Side-chain changes in an antibody Fv designed against the glycerol operon regulatory protein

The starting design was an antibody Fv modelled against a largely helical surface of the glycerol operon regulatory protein from Paenibacillus larvae.

Target sequence: MTKVVDNMLKTLEKSLDLLEHFTEETPSWGVRELAKKMGLSHSIVYRILATYKKRGYLRQNPDTKKYELGLKFWGFGRLVQVG

Starting design: VH: QVQLQQSDAELVKPGASVKISCKASGYTFTVFELHWAKQKPEQGLEWIGYIDPSNGDTKYNEKFKGKATLTADKSSSTAYMQLNSLTSEDSAVYFCKREYSPHWGQGTTLTVSS VL: DIQMTQSPASLSVSVGETVTITCRASENIYNNVAWYQQKQGKSPQLLVYAASNLQDGVPSRFSGSGSGTQYSLKINSLQSEDFGSYYCQHDYDYPYTFGGGTRLEIK

Structure prediction before any mutation:
């Protein structure tokens, strides 16, 4: 039980850290290049990216296979601005 | 729902060539590498190489260069592995596997016999 | 090329025992290790990815651990359905390689 809770927090932390790598200077990332940057296995990074894509937070360019921020973040920004 | 369906077992003579297929479904074929592995009876697994279906790029284990040729057909969502100049050492089960997926093809048994 | 040295090659154990299978990589692979179970006549089935992450649907009696060059698969309280062959594989850099396998036989 404790190990399961600790793994959930670590995965959430990694998932949040991953988003910080999308910047104006580097707006898109491939799986392996982002994994190298984060010091993580590429299978972990893939699963995080795929989860974000499924939920609309990231999009994947079908030609380059790279991921970039999706429109859902813009919607959240508007909510913050309105409030 | 990711499925990889491989072609049927083959019985071939030494010196011949064979082409094994791997038909993919349940995902966008072009966004993932398809990998191939060899397993001889009572032996371990060997990685052969991969193909990137989006552009046809391949990478091979050096041991299989000249033996295996990987191709892909986007219109049918099917990857192929051709094995040339067959010998008894090529008798094995061959698997395809999509990167980042737990799903493997069911395997294709190749028997090279005179 | 990165070599994966897997041990033991075979193991005969009783139901309820704890088993540990090890893989040593010839260089650091930064947790880029998968563990597979293979029943005779079947495709390999993923148990653990990225050294320590349990694949969905795999019983919690399986666990992976390790870092650097040393990695392990542990099976607690072995069940009769756990017999078969086990393989580690690295996917750090090309070419990928598998460990030599471990045949687990239930006494």
């Amino acid at each position: 039980m404790t190990k399961v809770v600790d793994n959930m927090l670590k995965t959430l932390e990694k998932s949040l850290d991953l988003l910080e790598h999308f910047t104006e200077e580097t707006p898109s990332w491939g799986v392996r290049e982002l994994a190298k940057k984060m010091g993580l296995s590429h299978s972990i990074v893939y699963r995080i990216l795929a989860t974000y894509k499924k939920r609309g937070y990231l999009r994947q360019n079908p030609d380059t296979k790279k991921y970039e921020l999706g429109l859902k973040f813009w919607g959240f920004g508007r909510l913050v601005q309105v409030g | 729902q990711v499925q990889l369906q491989q072609s049927d077992a083959e019985l071939v003579k030494p010196g011949a060539s064979v082409k094994i297929s791997c038909k993919a479904s349940g995902y966008t074929f072009t966004v993932f590498e398809l990998h191939w592995a060899k397993q001889k009876p009572e032996q371990g697994l060997e990685w052969i190489g991969y193909i990137d279906p989006s552009n046809g790029d391949t990478k091979y284990n050096e041991k299989f260069k000249g033996k295996a040729t990987l191709t892909a057909d986007k219109s049918s969502s099917t990857a192929y592995m051709q094995l040339n100049s067959l010998t008894s050492e090529d008798s094995a089960v061959y698997f395809c596997k999509r990167e980042y997926s737990p799903h493997w093809g069911q395997g294709t048994t190749l028997t090279v016999s005179s | 090329d990165i070599q994966m040295t897997q041990s033991p090659a075979s193991l005969s154990v009783s139901v309820g025992e704890t088993v540990t299978i090890t893989c040593r990589a010839s260089e650091n692979i930064y947790n880029n290790v998968a563990w597979y179970q293979q029943k005779q006549g079947k495709s390999p089935q993923l148990l653990v990815y990225a050294a320590s992450n349990l694949q969905d649907g795999v019983p919690s009696r399986f666990s992976g651990s390790g870092s650097g060059t040393q990695y392990s698969l542990k099976i607690n309280s072995l069940q009769s359905e756990d017999f078969g062959s086990y393989y580690c594989q690295h996917d750090y850099d090309y070419p990928y390689t598998f460990g030599g396998g471990t045949r687990l036989e239930i006494k």

Every structure here was predicted and every effect computed from the modelled interface, with nothing measured. Binder residues carry H: or L: for the heavy or light chain, target residues have no prefix, and numbering is sequential along each chain.

At the centre, H:Tyr100 of CDR-H3 lay against Val31, His42, Ser43 and Tyr46, while H:Phe32 also touched Tyr46. H:Asp52 formed a salt bridge with Lys65. On the light chain, L:Asn32 and L:Asp91 hydrogen-bonded to His42, L:Tyr49 and L:Ala50 covered Ile44, L:Gln55 hydrogen-bonded to Arg47, and L:Tyr94 and L:Tyr96 did likewise to Arg32.

1. The first round made H:S54V and L:Q55E, and the predicted effect was positive. In CDR-H2, valine rested against Asp63, where serine had found no lasting contact. In CDR-L2, glutamate turned the hydrogen bond with Arg47 into a salt bridge, adding complementary charge at nearly the same size. Either could have helped, and both entered the parent sequence, the best design so far.

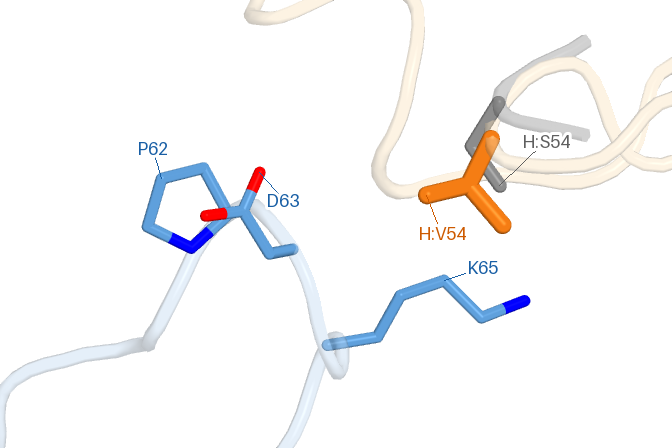
H:S54V beside Pro62, Asp63 and Lys65, with the old side chain gray, the new one orange and target residues blue. In every panel, a dashed line is a polar contact in that particular model; some don't hold up in repeat predictions, and the text doesn't count them.

2. Pairing H:F32A with L:Y49D gave a large predicted loss. The variant could not be placed reliably on the target, so its contacts were unknown. It had given up two aromatic rings, one against Tyr46 and a framework one against Ile44 and Arg47, which plausibly left too little surface for packing.

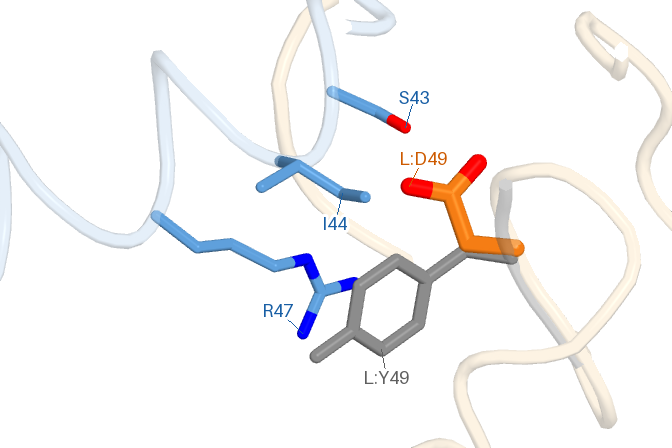
L:Y49D overlaid on the parent pose, near Ser43, Ile44 and Arg47.

3. With H:E33R, H:V54W and L:D91T, the design was expected to be a much weaker binder, and no dependable complex emerged. Judging from the parent, arginine may have repelled nearby Lys65, tryptophan may have crowded Asp63, and branched threonine may have disturbed the fit of CDR-L3 against His42.

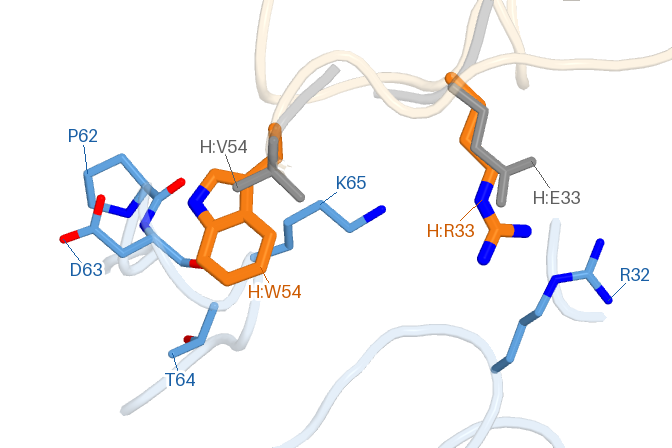
H:V54W and H:E33R overlaid on the parent pose, with Arg32, Asp63 and Lys65.

4. H:F32E, H:L34M and L:N32D together brought a predicted gain. H:Glu32 replaced ring packing with a hydrogen bond to Tyr46, so an aromatic was not essential there. L:Asp32 similarly exchanged packing for a hydrogen bond to Ser41, while H:Met34, like the leucine, had no regular target partner. Elsewhere, H:Val31 gained a backbone hydrogen bond to Gln60, and H:Tyr100 lost its bond to His42. All three changes were carried forward, their separate shares unknown.

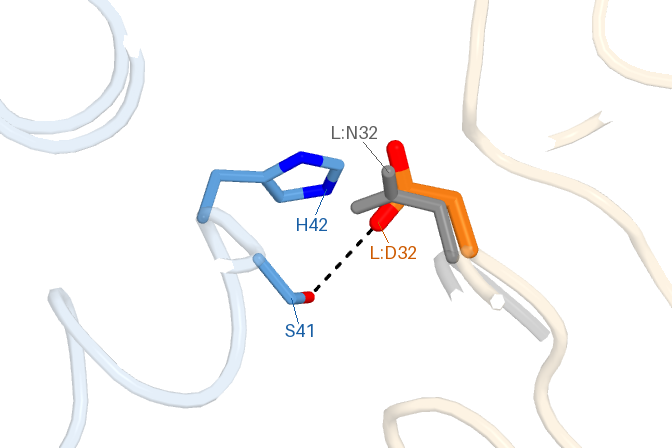
L:N32D beside Ser41 and His42.

5. For H:V31K with L:E55W, the predicted effect was strongly negative, and the binding arrangement became uncertain. Tryptophan could not keep the salt bridge to Arg47. Lysine also replaced a compact contact on Gln60 with a long, positive side chain, probably a poor match for a surface bearing Lys53 and Lys65.

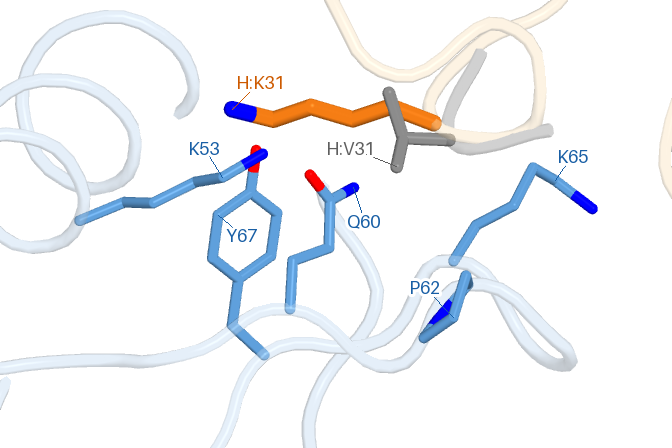
H:V31K overlaid on the parent pose, among Lys53, Gln60 and Lys65.

6. Next came H:T28F and H:D52Q, a large predicted loss that left no trustworthy pose. H:Thr28 had only grazed Pro62, whereas H:Asp52 had paired with Lys65. Neutralising that salt bridge was the more obvious suspect, although the bulky phenylalanine could have contributed.

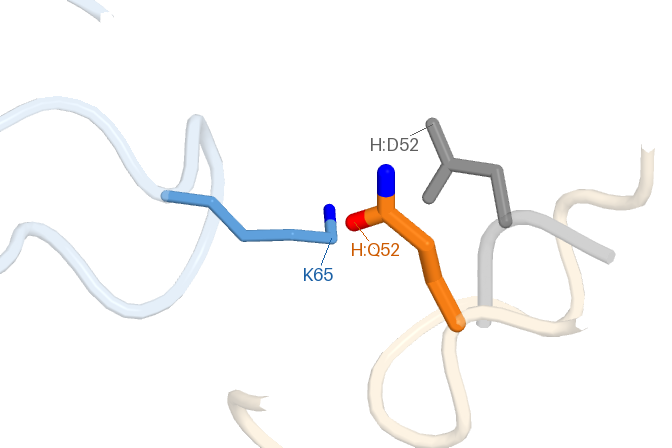
H:D52Q next to Lys65.

7. The variant carrying H:V31D, H:E33D and H:Y100P was expected to be a far weaker binder, and its placement was unresolved. The CDR-H1 changes altered residues resting on Gln60 and Lys65. Proline removed a ring that had spanned the target's Val31, Arg32, His42 and Tyr46, and may also have distorted the CDR-H3 backbone.

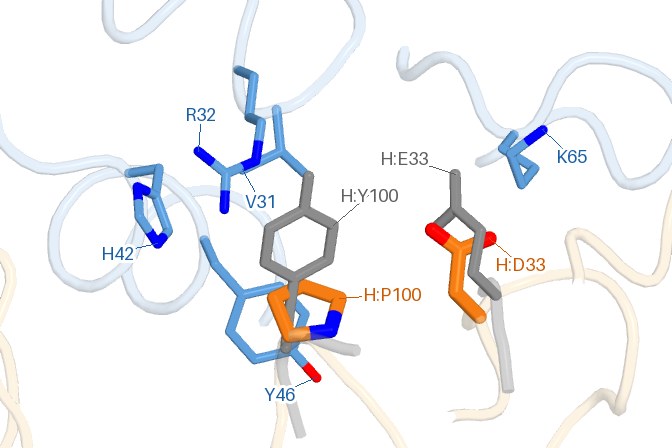
H:Y100P and H:E33D overlaid on the parent pose, with His42, Tyr46 and Lys65.

8. H:Y100S and L:Y92F produced a steep predicted loss, again without a credible complex. L:Tyr92 had hardly reached Arg32 and lost only its hydroxyl. The likelier cause was shrinking H:Tyr100, since serine is too small to cover the same central patch.

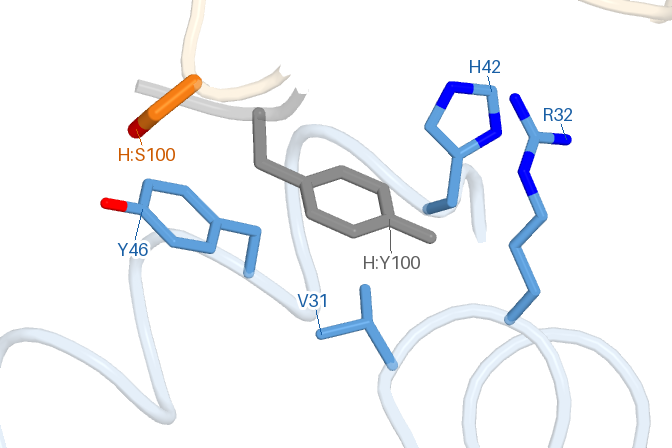
H:Y100S overlaid on the parent pose, facing the target's Val31, Arg32, His42 and Tyr46.

9. The predicted effect of L:Y30N, L:Y92H and L:P95L was positive, and all three joined the parent sequence. Their own contacts did not explain it: L:His92 only brushed Arg32, as the tyrosine had, and the other two positions made no consistent contact before or after. L:Tyr94 gained packing against Arg32 and L:Asp32 lost its bond to Ser41, perhaps reflecting an adjustment of the light-chain loops.

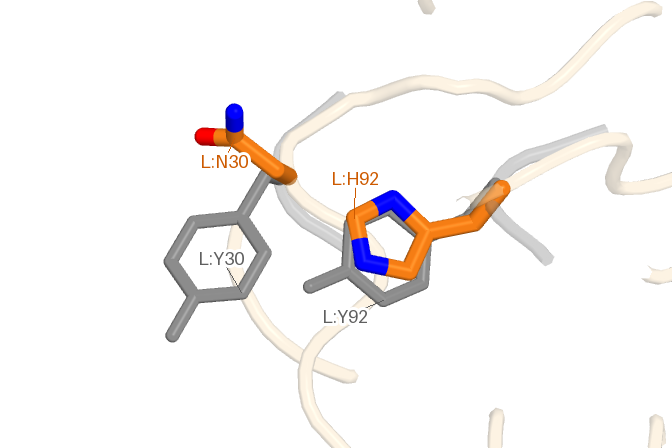
L:Y92H and L:Y30N, with no target residue near enough to draw.

10. Combining H:V31Y, L:D32N and L:Y49Q led to a large predicted loss. H:Tyr31 reached Pro62 as well as Gln60, and L:Asn32 hydrogen-bonded to Ser41. However, L:Gln49 scarcely met Arg47, where the tyrosine had covered both it and Ser43, and H:Glu32 lost its bond to Tyr46. As in round 2, removing the framework ring may have been costly.

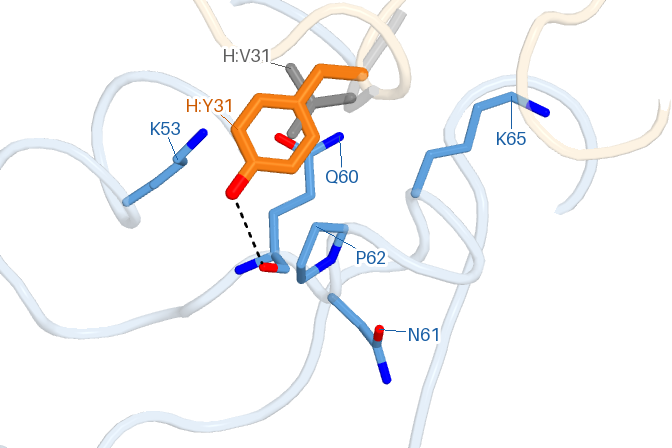
H:V31Y near Gln60, Asn61 and Pro62.

11. H:Y100L, H:S101P and L:Y94F had a sharply negative predicted effect. Leucine kept His42 and Tyr46 but lost the target's Val31 and Arg32, including a hydrogen bond to the latter. H:Pro101 settled against Tyr46, and L:Phe94 stayed on Arg32. The CDR-H1 hydrogen bonds to Gln60 and Tyr46 also disappeared. Hydrophobic packing apparently could not replace the lost reach and polar contacts.

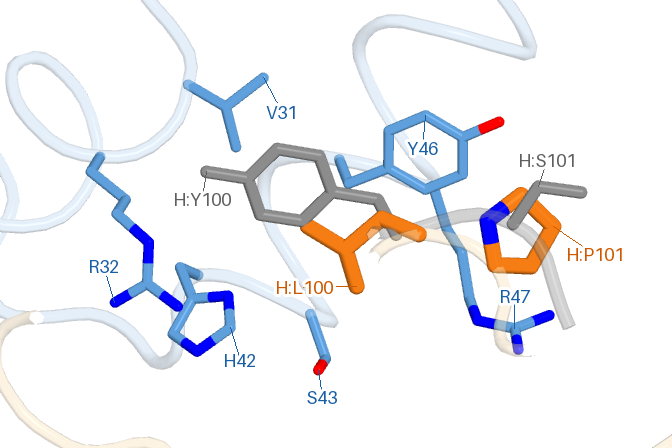
H:Y100L and H:S101P with Arg32, His42 and Tyr46.

12. After H:V54F, L:Y94W and L:Y96L, the Fv was expected to be a much weaker binder. Phenylalanine retained Asp63 but lost Lys65, tryptophan still lay on Arg32, and leucine gave up the hydrogen bond from L:Tyr96 to Arg32. The same two CDR-H1 bonds vanished, suggesting a shifted fit for which a new salt bridge between L:Asp91 and Arg32 did not compensate.

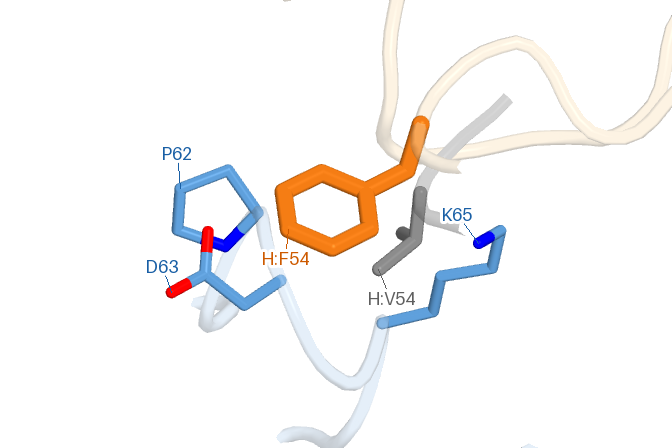
H:V54F beside Pro62, Asp63 and Lys65.

13. This round introduced H:V54R, H:S101L and L:D91Q, at a large predicted loss. Arginine hydrogen-bonded to the Asp63 backbone but brought positive charge close to Lys65. H:Leu101 added packing on Tyr46, while L:Gln91 lost the aspartate's hydrogen bonds to Arg32 and His42. Repulsion and a looser hold on His42 probably outweighed the additions.

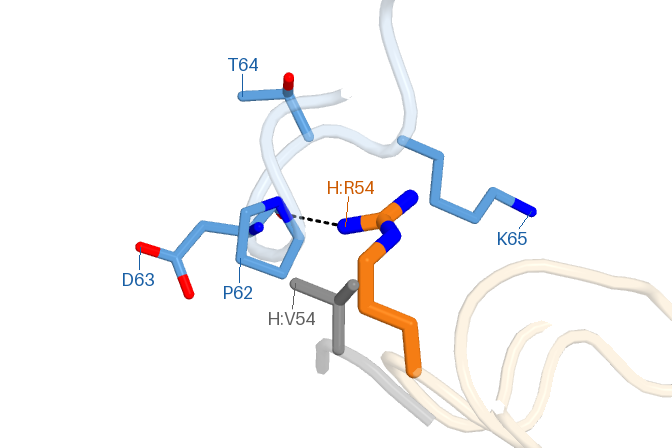
H:V54R near Asp63, Thr64 and Lys65.

14. For H:T28V, L:D32N and L:E55D, the predicted effect was negative, though less severe. H:Val28 remained marginal at Pro62, L:Asn32 added a bond to Ser41, and L:Asp55 kept the Arg47 salt bridge. These contacts offered little explanation. The shorter acid or the lost charge may have mattered, as may the loss of the bond between L:Tyr96 and Arg32.

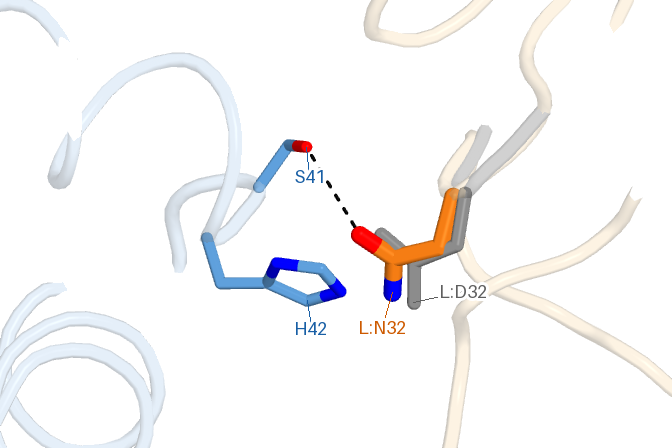
L:D32N beside Ser41 and His42.

15. L:D32L, L:A50L and L:Y96H resulted in a major predicted loss, with no well-defined pose. The small L:Ala50 had fitted against Ile44, where leucine may have lacked room. The other changes removed an acid beside His42 and the hydroxyl that had engaged Arg32.

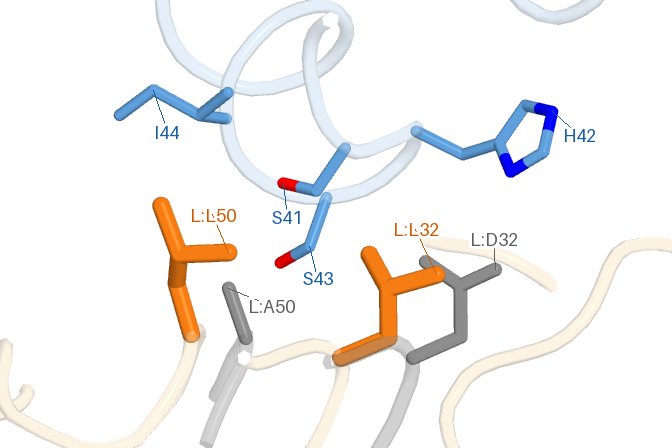
L:A50L and L:D32L overlaid on the parent pose, with Ser41, His42 and Ile44.

16. With H:D52L, L:D32F and L:Y94W, a far weaker binder was expected, and the complex was too uncertain to read. Leucine could not pair with Lys65, echoing round 6, and the larger side chains may have crowded His42 and Arg32.

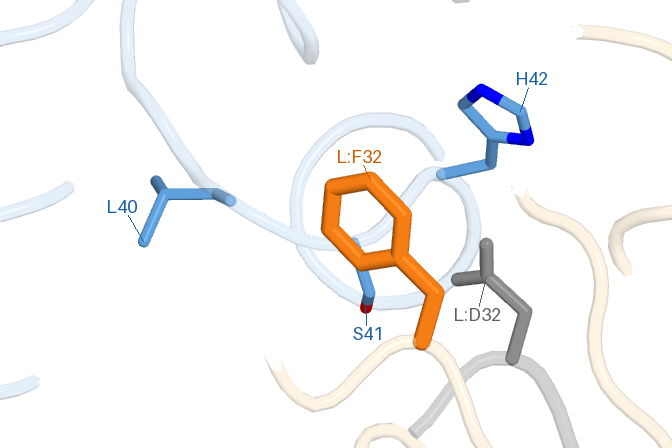
L:D32F near Leu40, Ser41 and His42.

The best design came from round 9 and was expected to be a much stronger binder than the start, with a confidently predicted interface. It carried H:F32E, H:L34M, H:S54V, L:Y30N, L:N32D, L:Q55E, L:Y92H and L:P95L.

Final design: VH: QVQLQQSDAELVKPGASVKISCKASGYTFTVEEMHWAKQKPEQGLEWIGYIDPVNGDTKYNEKFKGKATLTADKSSSTAYMQLNSLTSEDSAVYFCKREYSPHWGQGTTLTVSS VL: DIQMTQSPASLSVSVGETVTITCRASENINNDVAWYQQKQGKSPQLLVYAASNLEDGVPSRFSGSGSGTQYSLKINSLQSEDFGSYYCQHDHDYLYTFGGGTRLEIK

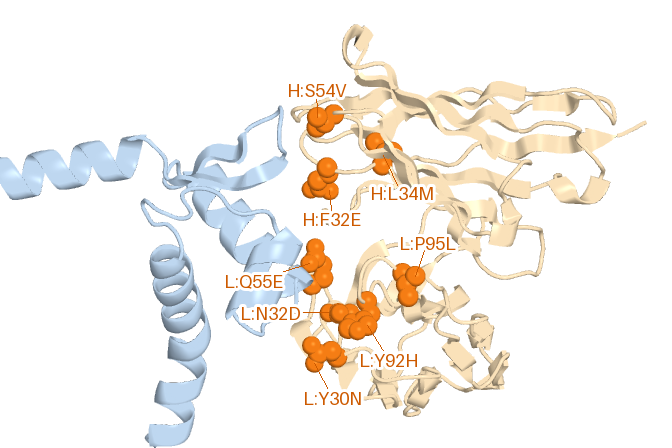
The whole final complex, with the target pale blue, the binder pale orange and side chains differing from the start as orange spheres.

Since no change was tested alone, the preferences at each position are inferences. The predictions favored acids facing the target's basic residues: H:Asp52 at Lys65, L:Glu55 at Arg47 and H:Glu99 at Arg32. They also favored tyrosines, with H:Tyr100 spanning the centre, L:Tyr49 covering Ser43 and Arg47, and L:Tyr94 and L:Tyr96 meeting Arg32. Polar side chains suited His42 (L:Asp32 and L:Asp91) and Tyr46 (H:Glu32), while compact ones suited Gln60 (H:Val31), Asp63 (H:Val54) and Ile44 (L:Ala50).

The predictions disfavored positive charge near Lys65, removal of the salt-bridging acids, replacement of H:Tyr100, L:Tyr49 or L:Tyr96, and extra bulk at the compact positions, even where the larger side chain picked up a new contact.